# Substitutions in a minibinder against a fungal TUDOR domain

A loop threonine stands out at this site, touched by two helices of the starting 88-residue minibinder. It belongs to the target, the Hypervirulence associated protein TUDOR domain-containing protein from Agaricomycetes. Nothing here is measured: all structures and effects on binding are model predictions.

Target sequence: MTHYKSGDKVEYRPIGGASDNVAHSTGEIVDVVEEENGEKKYAIKNDNTGKTANYMEMNIVKKI

Starting binder: SVAIYKERLIKALDKLAEILKGKGLSSKQKADAYTSVTAKVLGVPKSKLSTLINNVFKSKKGNDSADAIEDSIIDNLLKVGIDDLINQ

Modelled complex:
């Protein structure tokens, strides 16, 4: 089972849904928080903007 | 230089996000504001940007943070090529 963790470099979609050919981003996971329902939130620092925002696993495409 | 335009755009969009914070704007109103600021920074007509930026706001689902929107706009512009947009 693949797990994403702090320090992982990832390709991801900052905006969910792939129907509109939105560009993928790259970034580093800087924190992982598990919610009460067992769902994980990933804080990802974008490589191009330096901004950190929270994402769901479904936003992550793969480790790079 | 692409790096200079990227830096200017990030700063301008950070300012815009603060101005829009808490105003309760619709996705269309936000898309129009982001398109206008981006066009001004890059020195291009809004018509070159409207489809790209509208797609960001149309695709947004459950993640409407200003940082995620900014990341998406910047990465979409870099994929298209900022130089290509300015020089066409």
């Amino acid at each position: 089972m693949t797990h994403y963790k702090s320090g992982d470099k990832v390709e991801y979609r900052p905006i969910g849904g792939a129907s509109d050919n939105v560009a993928h981003s790259t970034g580093e996971i800087v924190d992982v928080v598990e919610e009460e329902n067992g769902e994980k939130k990933y804080a990802i620092k974008n490589d191009n903007t330096g901004k950190t925002a929270n994402y769901m696993e479904m936003n992550i495409v793969k480790k790079i | 230089s692409v790096a200079i335009y990227k830096e200017r755009l990030i700063k301008a969009l950070d300012k815009l996000a603060e101005i829009l914070k808490g105003k309760g704007l619709s996705s269309k109103q936000k898309a129009d504001a982001y398109t206008s600021v981006t066009a001004k920074v890059l020195g291009v007509p809004k018509s070159k940007l409207s489809t790209l930026i509208n797609n960001v706001f149309k695709s947004k689902k459950g993640n409407d943070s200003a940082d995620a929107i900014e990341d998406s706009i910047i990465d979409n512009l870099l994929k298209v090529g900022i130089d290509d947009l300015i020089n066409q």

Each variant alters the running best, initially this starting binder.

## 1. p.Lys6Leu and p.Ile74Glu

Binder Lys6, in helix 1, hydrogen-bonds to the backbone of target Asn48, while Ile74, in helix 4, rests against that threonine, Thr49. With both replaced, the modelled interaction gets much weaker, and no reliable binding arrangement emerges. Leucine cannot make the side-chain bond, and glutamate may bring charge into a sheltered contact.

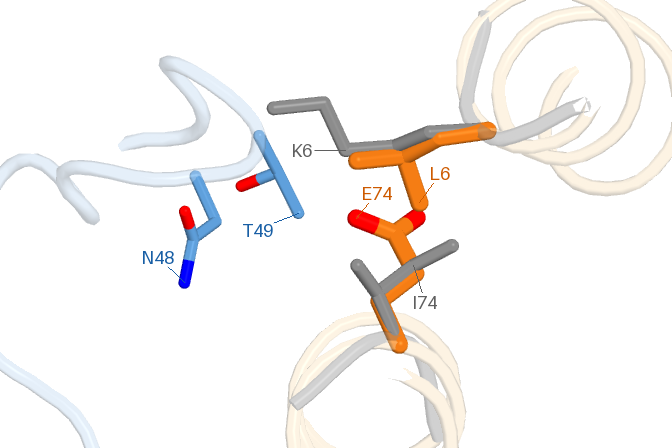
Substitutions p.Lys6Leu and p.Ile74Glu overlaid on the earlier pose, with old side chains gray, new ones orange, and target Asn48 and Thr49 blue. Throughout, dashed lines are the polar contacts of just the one model drawn; the discussion ignores those that don't recur across predictions.

## 2. p.Asp67Asn and p.Asp71Asn

In helix 4, binder Asp67 touches target Lys51, and Asp71 meets target Pro14, Asn46 and Thr49, hydrogen-bonding to the last. The modelled interaction gets stronger, and both substitutions are carried forward.

Asn67 adds a bond to the backbone of target Thr52. Asn71 keeps the Thr49 bond and adds one to the Lys51 backbone, while binder Ser72 takes over contact with Pro14. Unlike aspartate, asparagine can donate side-chain hydrogen bonds, which probably suits this strand, though neither substitution is tested alone.

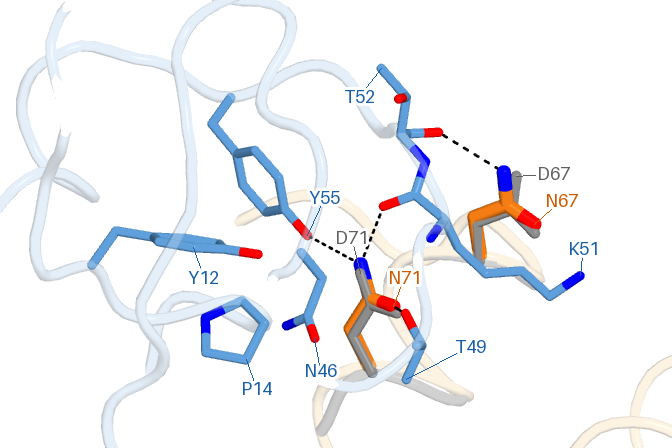
Substitutions p.Asp67Asn and p.Asp71Asn beside target Asn46, Thr49, Lys51 and Thr52.

## 3. p.Lys61Val and p.Asn76Thr

Binder loop residue Lys61 touches target Met58 and shares a backbone hydrogen bond with Gly16. Asn76, in helix 4, lies against target Val22 and Ala23, bonding to the latter's backbone. The pair strengthens the modelled interaction and joins the running best.

Val61 has no lasting target contact, and Thr76 retains only the Ala23 bond, so the contacts do not explain the gain.

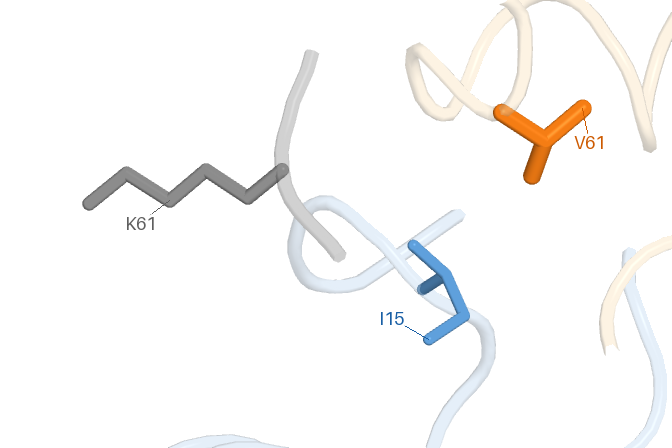
Substitution p.Lys61Val near target Ile15, with the old binder overlaid on the new pose.

## 4. p.Ile74Leu and p.Asp75Leu

Binder Ile74 touches target Thr49, and its neighbour Asp75 hydrogen-bonds to target Ser25, Asn46 and Asn48. A much weaker modelled interaction follows, and the binder cannot be placed with confidence. Loss of the aspartate's polar network is the likelier cause, although reshaping position 74 may contribute.

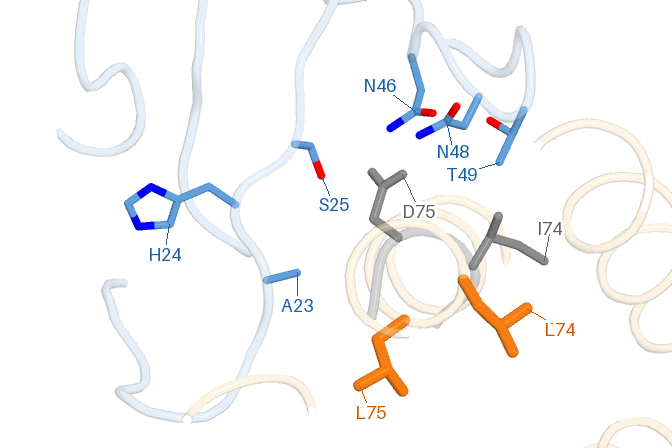
Substitutions p.Ile74Leu and p.Asp75Leu overlaid on the earlier pose, with target Ser25, Asn46, Asn48 and Thr49.

## 5. p.Asp64Asn and p.Asn71Ile

Binder loop residue Asp64 has no persistent target contact, whereas Asn71 bonds to target Thr49 and the Lys51 backbone. The modelled interaction weakens sharply.

Asn64 stays uninvolved. Ile71 touches target Pro14, Asn46, Thr49 and Lys51 without hydrogen bonds, and binder Asp75 loses its bond to Asn46. Nonpolar contact seems a poor replacement for polar pairing here.

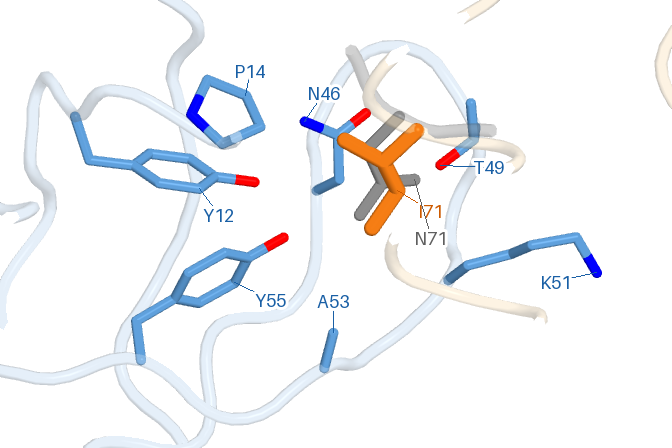
Substitution p.Asn71Ile among target Pro14, Asn46, Thr49 and Lys51.

## 6. p.Glu70Trp and p.Thr76Leu

In helix 4, binder Glu70 lies against target Lys51, and Thr76 bonds to the backbone of target Ala23. This variant makes the modelled interaction far weaker and yields no dependable placement. Bulk replacing an acid beside the lysine could be responsible, as could losing the threonine hydroxyl.

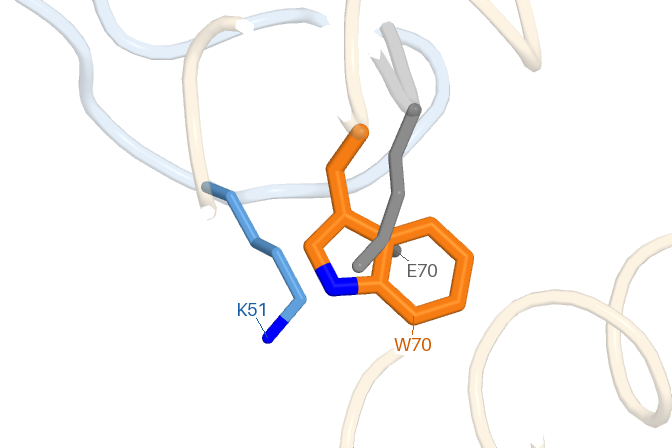
Substitution p.Glu70Trp beside target Lys51.

## 7. p.Lys60His

Binder Lys60, in helix 3, makes no stable target contact in the running best. With histidine there, the modelled interaction gets much stronger, and the substitution is kept.

His60 settles against target Pro14. Binder Ser59 also gains contact with Pro14, while binder Asn55 and Lys58 reach target Ala18. A compact ring against the proline plausibly helps seat helix 3 along this loop.

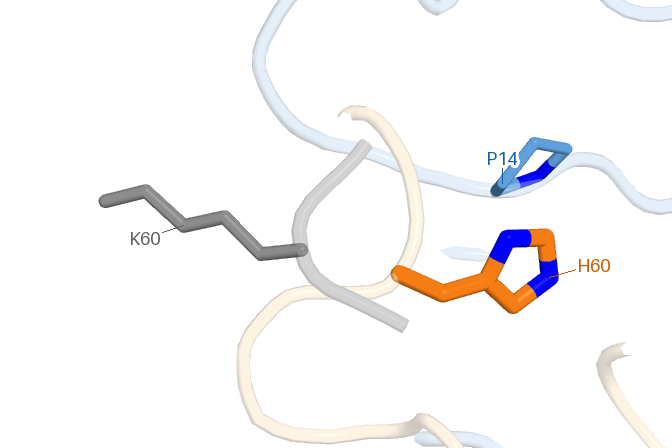
Substitution p.Lys60His beside target Pro14.

## 8. p.Lys58Phe and p.Thr76Ser

Binder Lys58, in helix 3, touches target Ala18, and Thr76 bonds to the backbone of target Ala23. Replacing them greatly weakens the modelled interaction.

Phe58 finds no steady partner, and Ser76 only grazes target Val22 and Ala23. Binder Ala68 and Ser72 gain contacts, but helix 3 loses others with target Pro14, Ala18 and Val22. Those losses or the missing Ala23 bond may explain the decline.

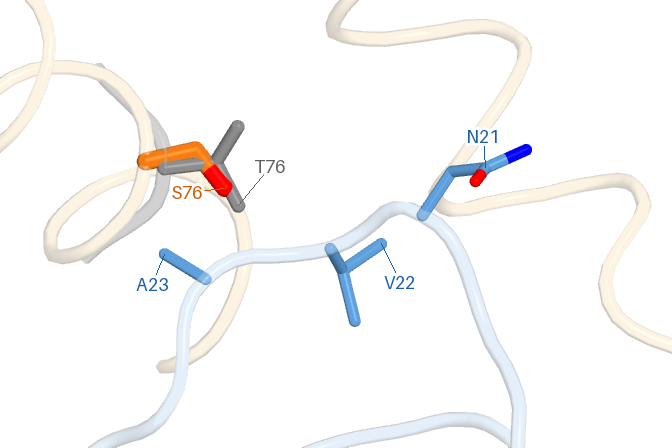
Substitution p.Thr76Ser near target Asn21, Val22 and Ala23.

## 9. p.His60Ser and p.Thr76Asn

Binder His60 rests on target Pro14, while Thr76, here reverted to asparagine, bonds to target Ala23. The modelled interaction becomes much weaker.

Asn76 keeps that backbone bond and touches target Val22, but Ser60 merely brushes target Ile15, and binder Asn55, Val56 and Lys58 lose contacts with the target loop. Removal of the histidine ring is a likely contributor, though it is not isolated.

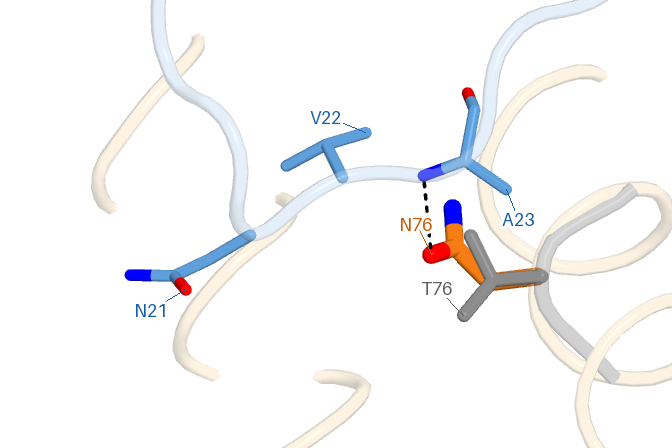
Substitution p.Thr76Asn near target Asn21, Val22 and Ala23.

## 10. p.Lys58Met and p.Ala68Tyr

Binder Lys58 meets target Ala18, and Ala68, in helix 4, scarcely reaches target Ala53 and Tyr55. The result is a far weaker modelled interaction.

Tyr68 touches target Pro14 and Tyr55 and bonds to the Pro14 backbone. However, Met58 disengages, and binder Asn55, Val56 and Ser59 lose contacts. The tyrosine may crowd helix 3 away, or the lysine may have helped position it.

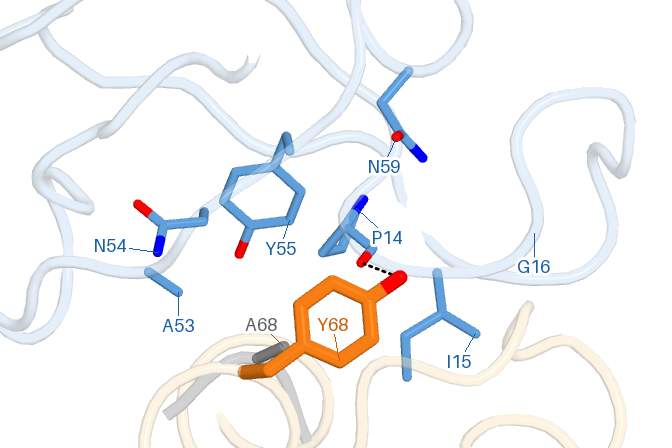
Substitution p.Ala68Tyr with target Pro14, Ala53 and Tyr55.

## 11. p.His60Tyr and p.Ser72Thr

Binder His60 contacts target Pro14, and Ser72, in helix 4, skims target Pro14 and Val22. Together the substitutions leave the modelled interaction much weaker.

Tyr60 touches Pro14 and Ile15, and Thr72 remains marginal, but binder Asn55 and Val56 lose target Ala18, Asn21 and Val22. The larger ring or the added methyl group may disturb a close fit.

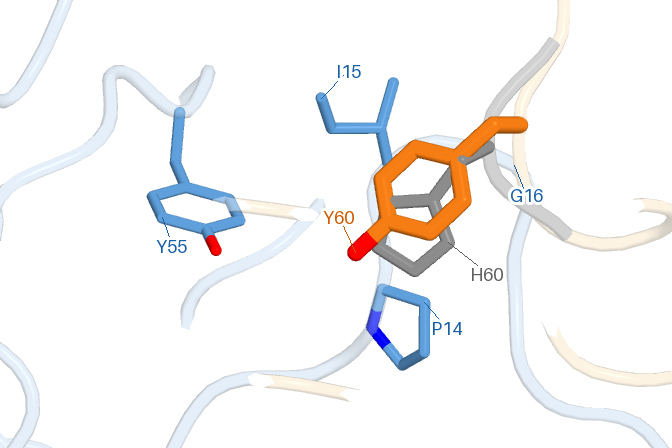
Substitution p.His60Tyr with target Pro14, Ile15, Gly16 and Tyr55.

## 12. p.Ser59Gly

In helix 3, binder Ser59 touches target Pro14 and Ser19 and shares a backbone hydrogen bond with Gly17. This substitution alone weakens the modelled interaction greatly.

Gly59 bonds to target Gly16 instead, and helix 3 loses contacts with target Ala18 and Val22, although binder Ser72 gains Pro14. Glycine's flexibility and missing side chain probably shift the helix against the loop.

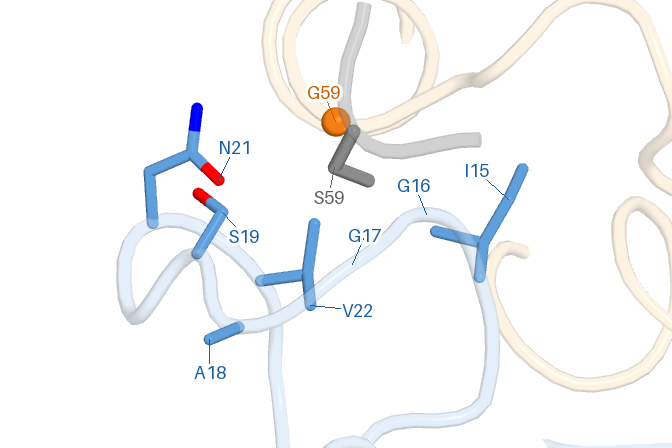
Substitution p.Ser59Gly beside target Gly16, Gly17, Ala18 and Ser19.

## 13. p.Asn67Gln and p.Glu70Arg

Binder Asn67 and Glu70 both contact target Lys51, and Asn67 bonds to the backbone of target Thr52. The modelled interaction gets far weaker, leaving the binding arrangement uncertain. Arginine may repel the lysine, and glutamine may be too long for the backbone bond.

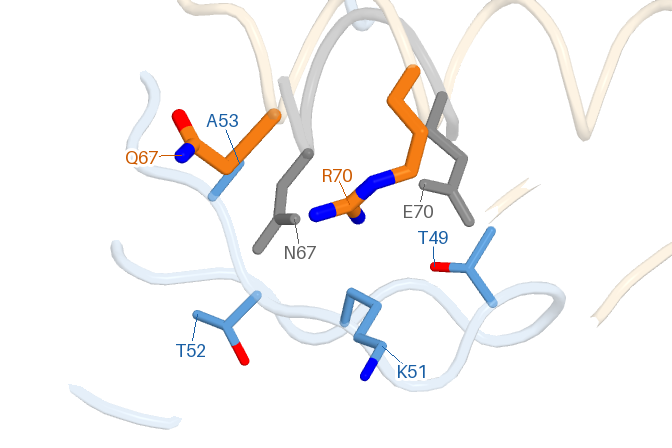
Substitutions p.Asn67Gln and p.Glu70Arg near target Lys51 and Thr52.

## 14. p.Ile10Val and p.Ala68Ser

Binder Ile10, in helix 1, sits against target Thr49, while Ala68 lightly touches target Ala53 and Tyr55. Here the modelled interaction gets weaker.

Val10 still reaches Thr49 and Ser68 hydrogen-bonds to Tyr55, but binder Lys6 loses its bond to target Asn48. The shorter valine might let helix 1 shift, though the serine could also be responsible.

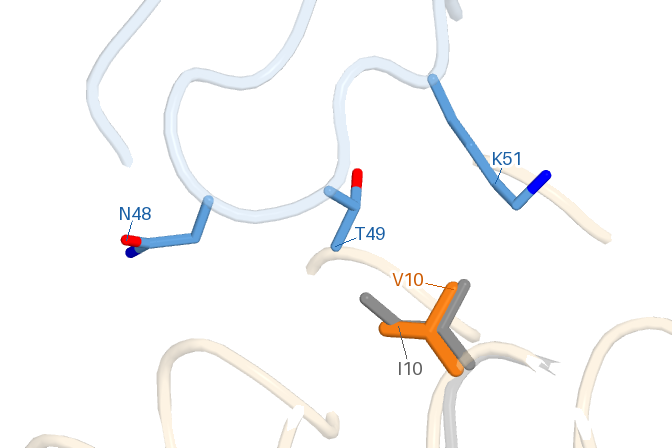
Substitution p.Ile10Val near target Asn48, Thr49 and Lys51.

## 15. p.Ser59Trp and p.Asn67Trp

Binder Ser59 engages target Pro14, Gly17 and Ser19, and Asn67 engages target Lys51 and Thr52. With tryptophan at both positions, the modelled interaction is much weaker.

Trp59 touches target Ile15, Trp67 retains Lys51, and binder Glu70 gains a salt bridge to that lysine. However, the bonds to Gly17 and Thr52 disappear, along with helix 3 contacts to target Ala18 and Val22. One or both rings are probably too bulky for a close approach.

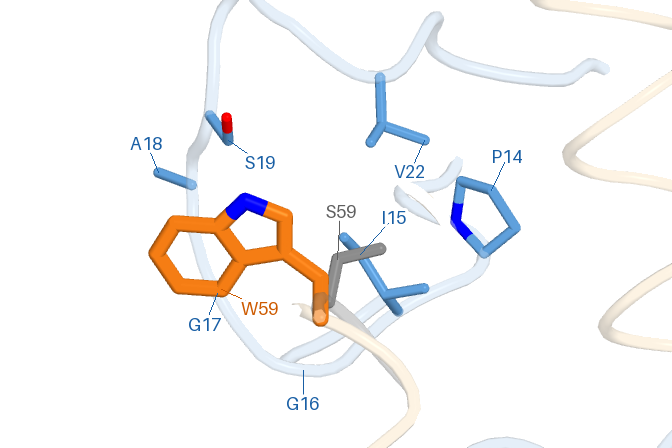
Substitution p.Ser59Trp beside target Pro14, Ile15, Gly17 and Ser19.

## 16. p.Asn71Ser

Binder Asn71 touches target Asn46 and Thr49, bonding to Thr49 and the Lys51 backbone. The modelled interaction is essentially unchanged, and the running best keeps asparagine.

Ser71 preserves the Asn46 contact and the Thr49 bond, suggesting that the bond to Lys51 is dispensable.

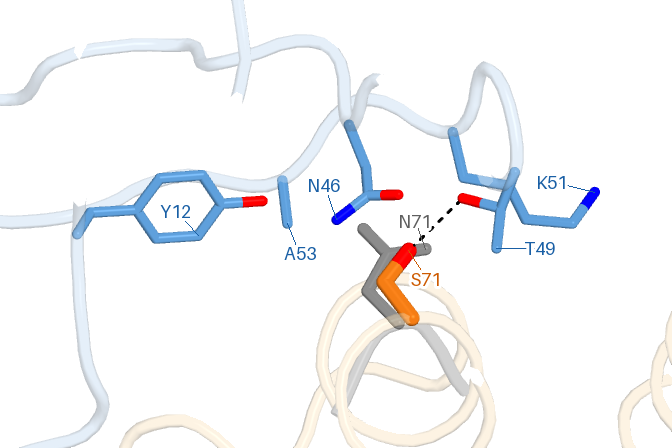
Substitution p.Asn71Ser with target Asn46, Thr49 and Lys51.

## The final design and what the target favors

The best design overall is variant 7, carrying p.Lys60His, p.Lys61Val, p.Asp67Asn, p.Asp71Asn and p.Asn76Thr. Its predicted interface is confident, and its modelled interaction is much stronger than the starting binder's.

Final binder: SVAIYKERLIKALDKLAEILKGKGLSSKQKADAYTSVTAKVLGVPKSKLSTLINNVFKSHVGNDSANAIENSIIDTLLKVGIDDLINQ

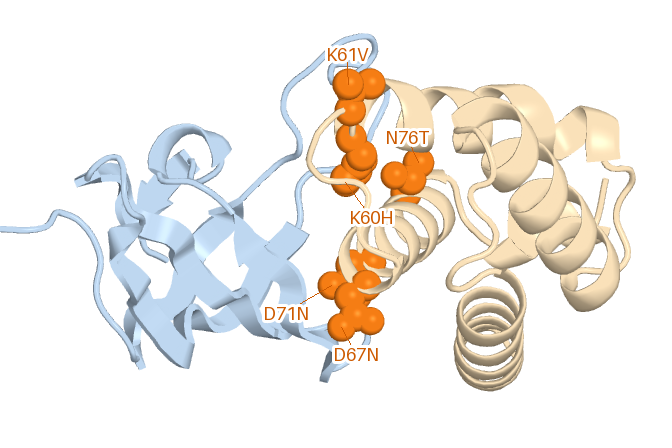
The final complex, with the target pale blue, the binder pale orange and side chains that differ from the start as orange spheres.

Along binder helix 4, the predictions favor short polar side chains: Asn67 for the target's Thr52 backbone, asparagine or serine at 71 for Thr49, Asp75 for Ser25, Asn46 and Asn48, and Thr76 for the Ala23 backbone. Around these, the best design retains binder Ile10 and Ile74 against target Thr49, Lys6 at target Asn48, and acidic Asp14 and Glu70 beside target Lys51. Most of these preferences rest on paired substitutions, and Asp14 is untested.

The clearest evidence concerns helix 3, where single substitutions favor histidine over lysine at 60 and serine over glycine at 59, both against target Pro14. The predictions disfavor variants that replace hydrogen-bonding residues with hydrophobic ones, put positive charge beside target Lys51, or gain local contacts at the cost of the broader fit along the target loop from Pro14 to Val22.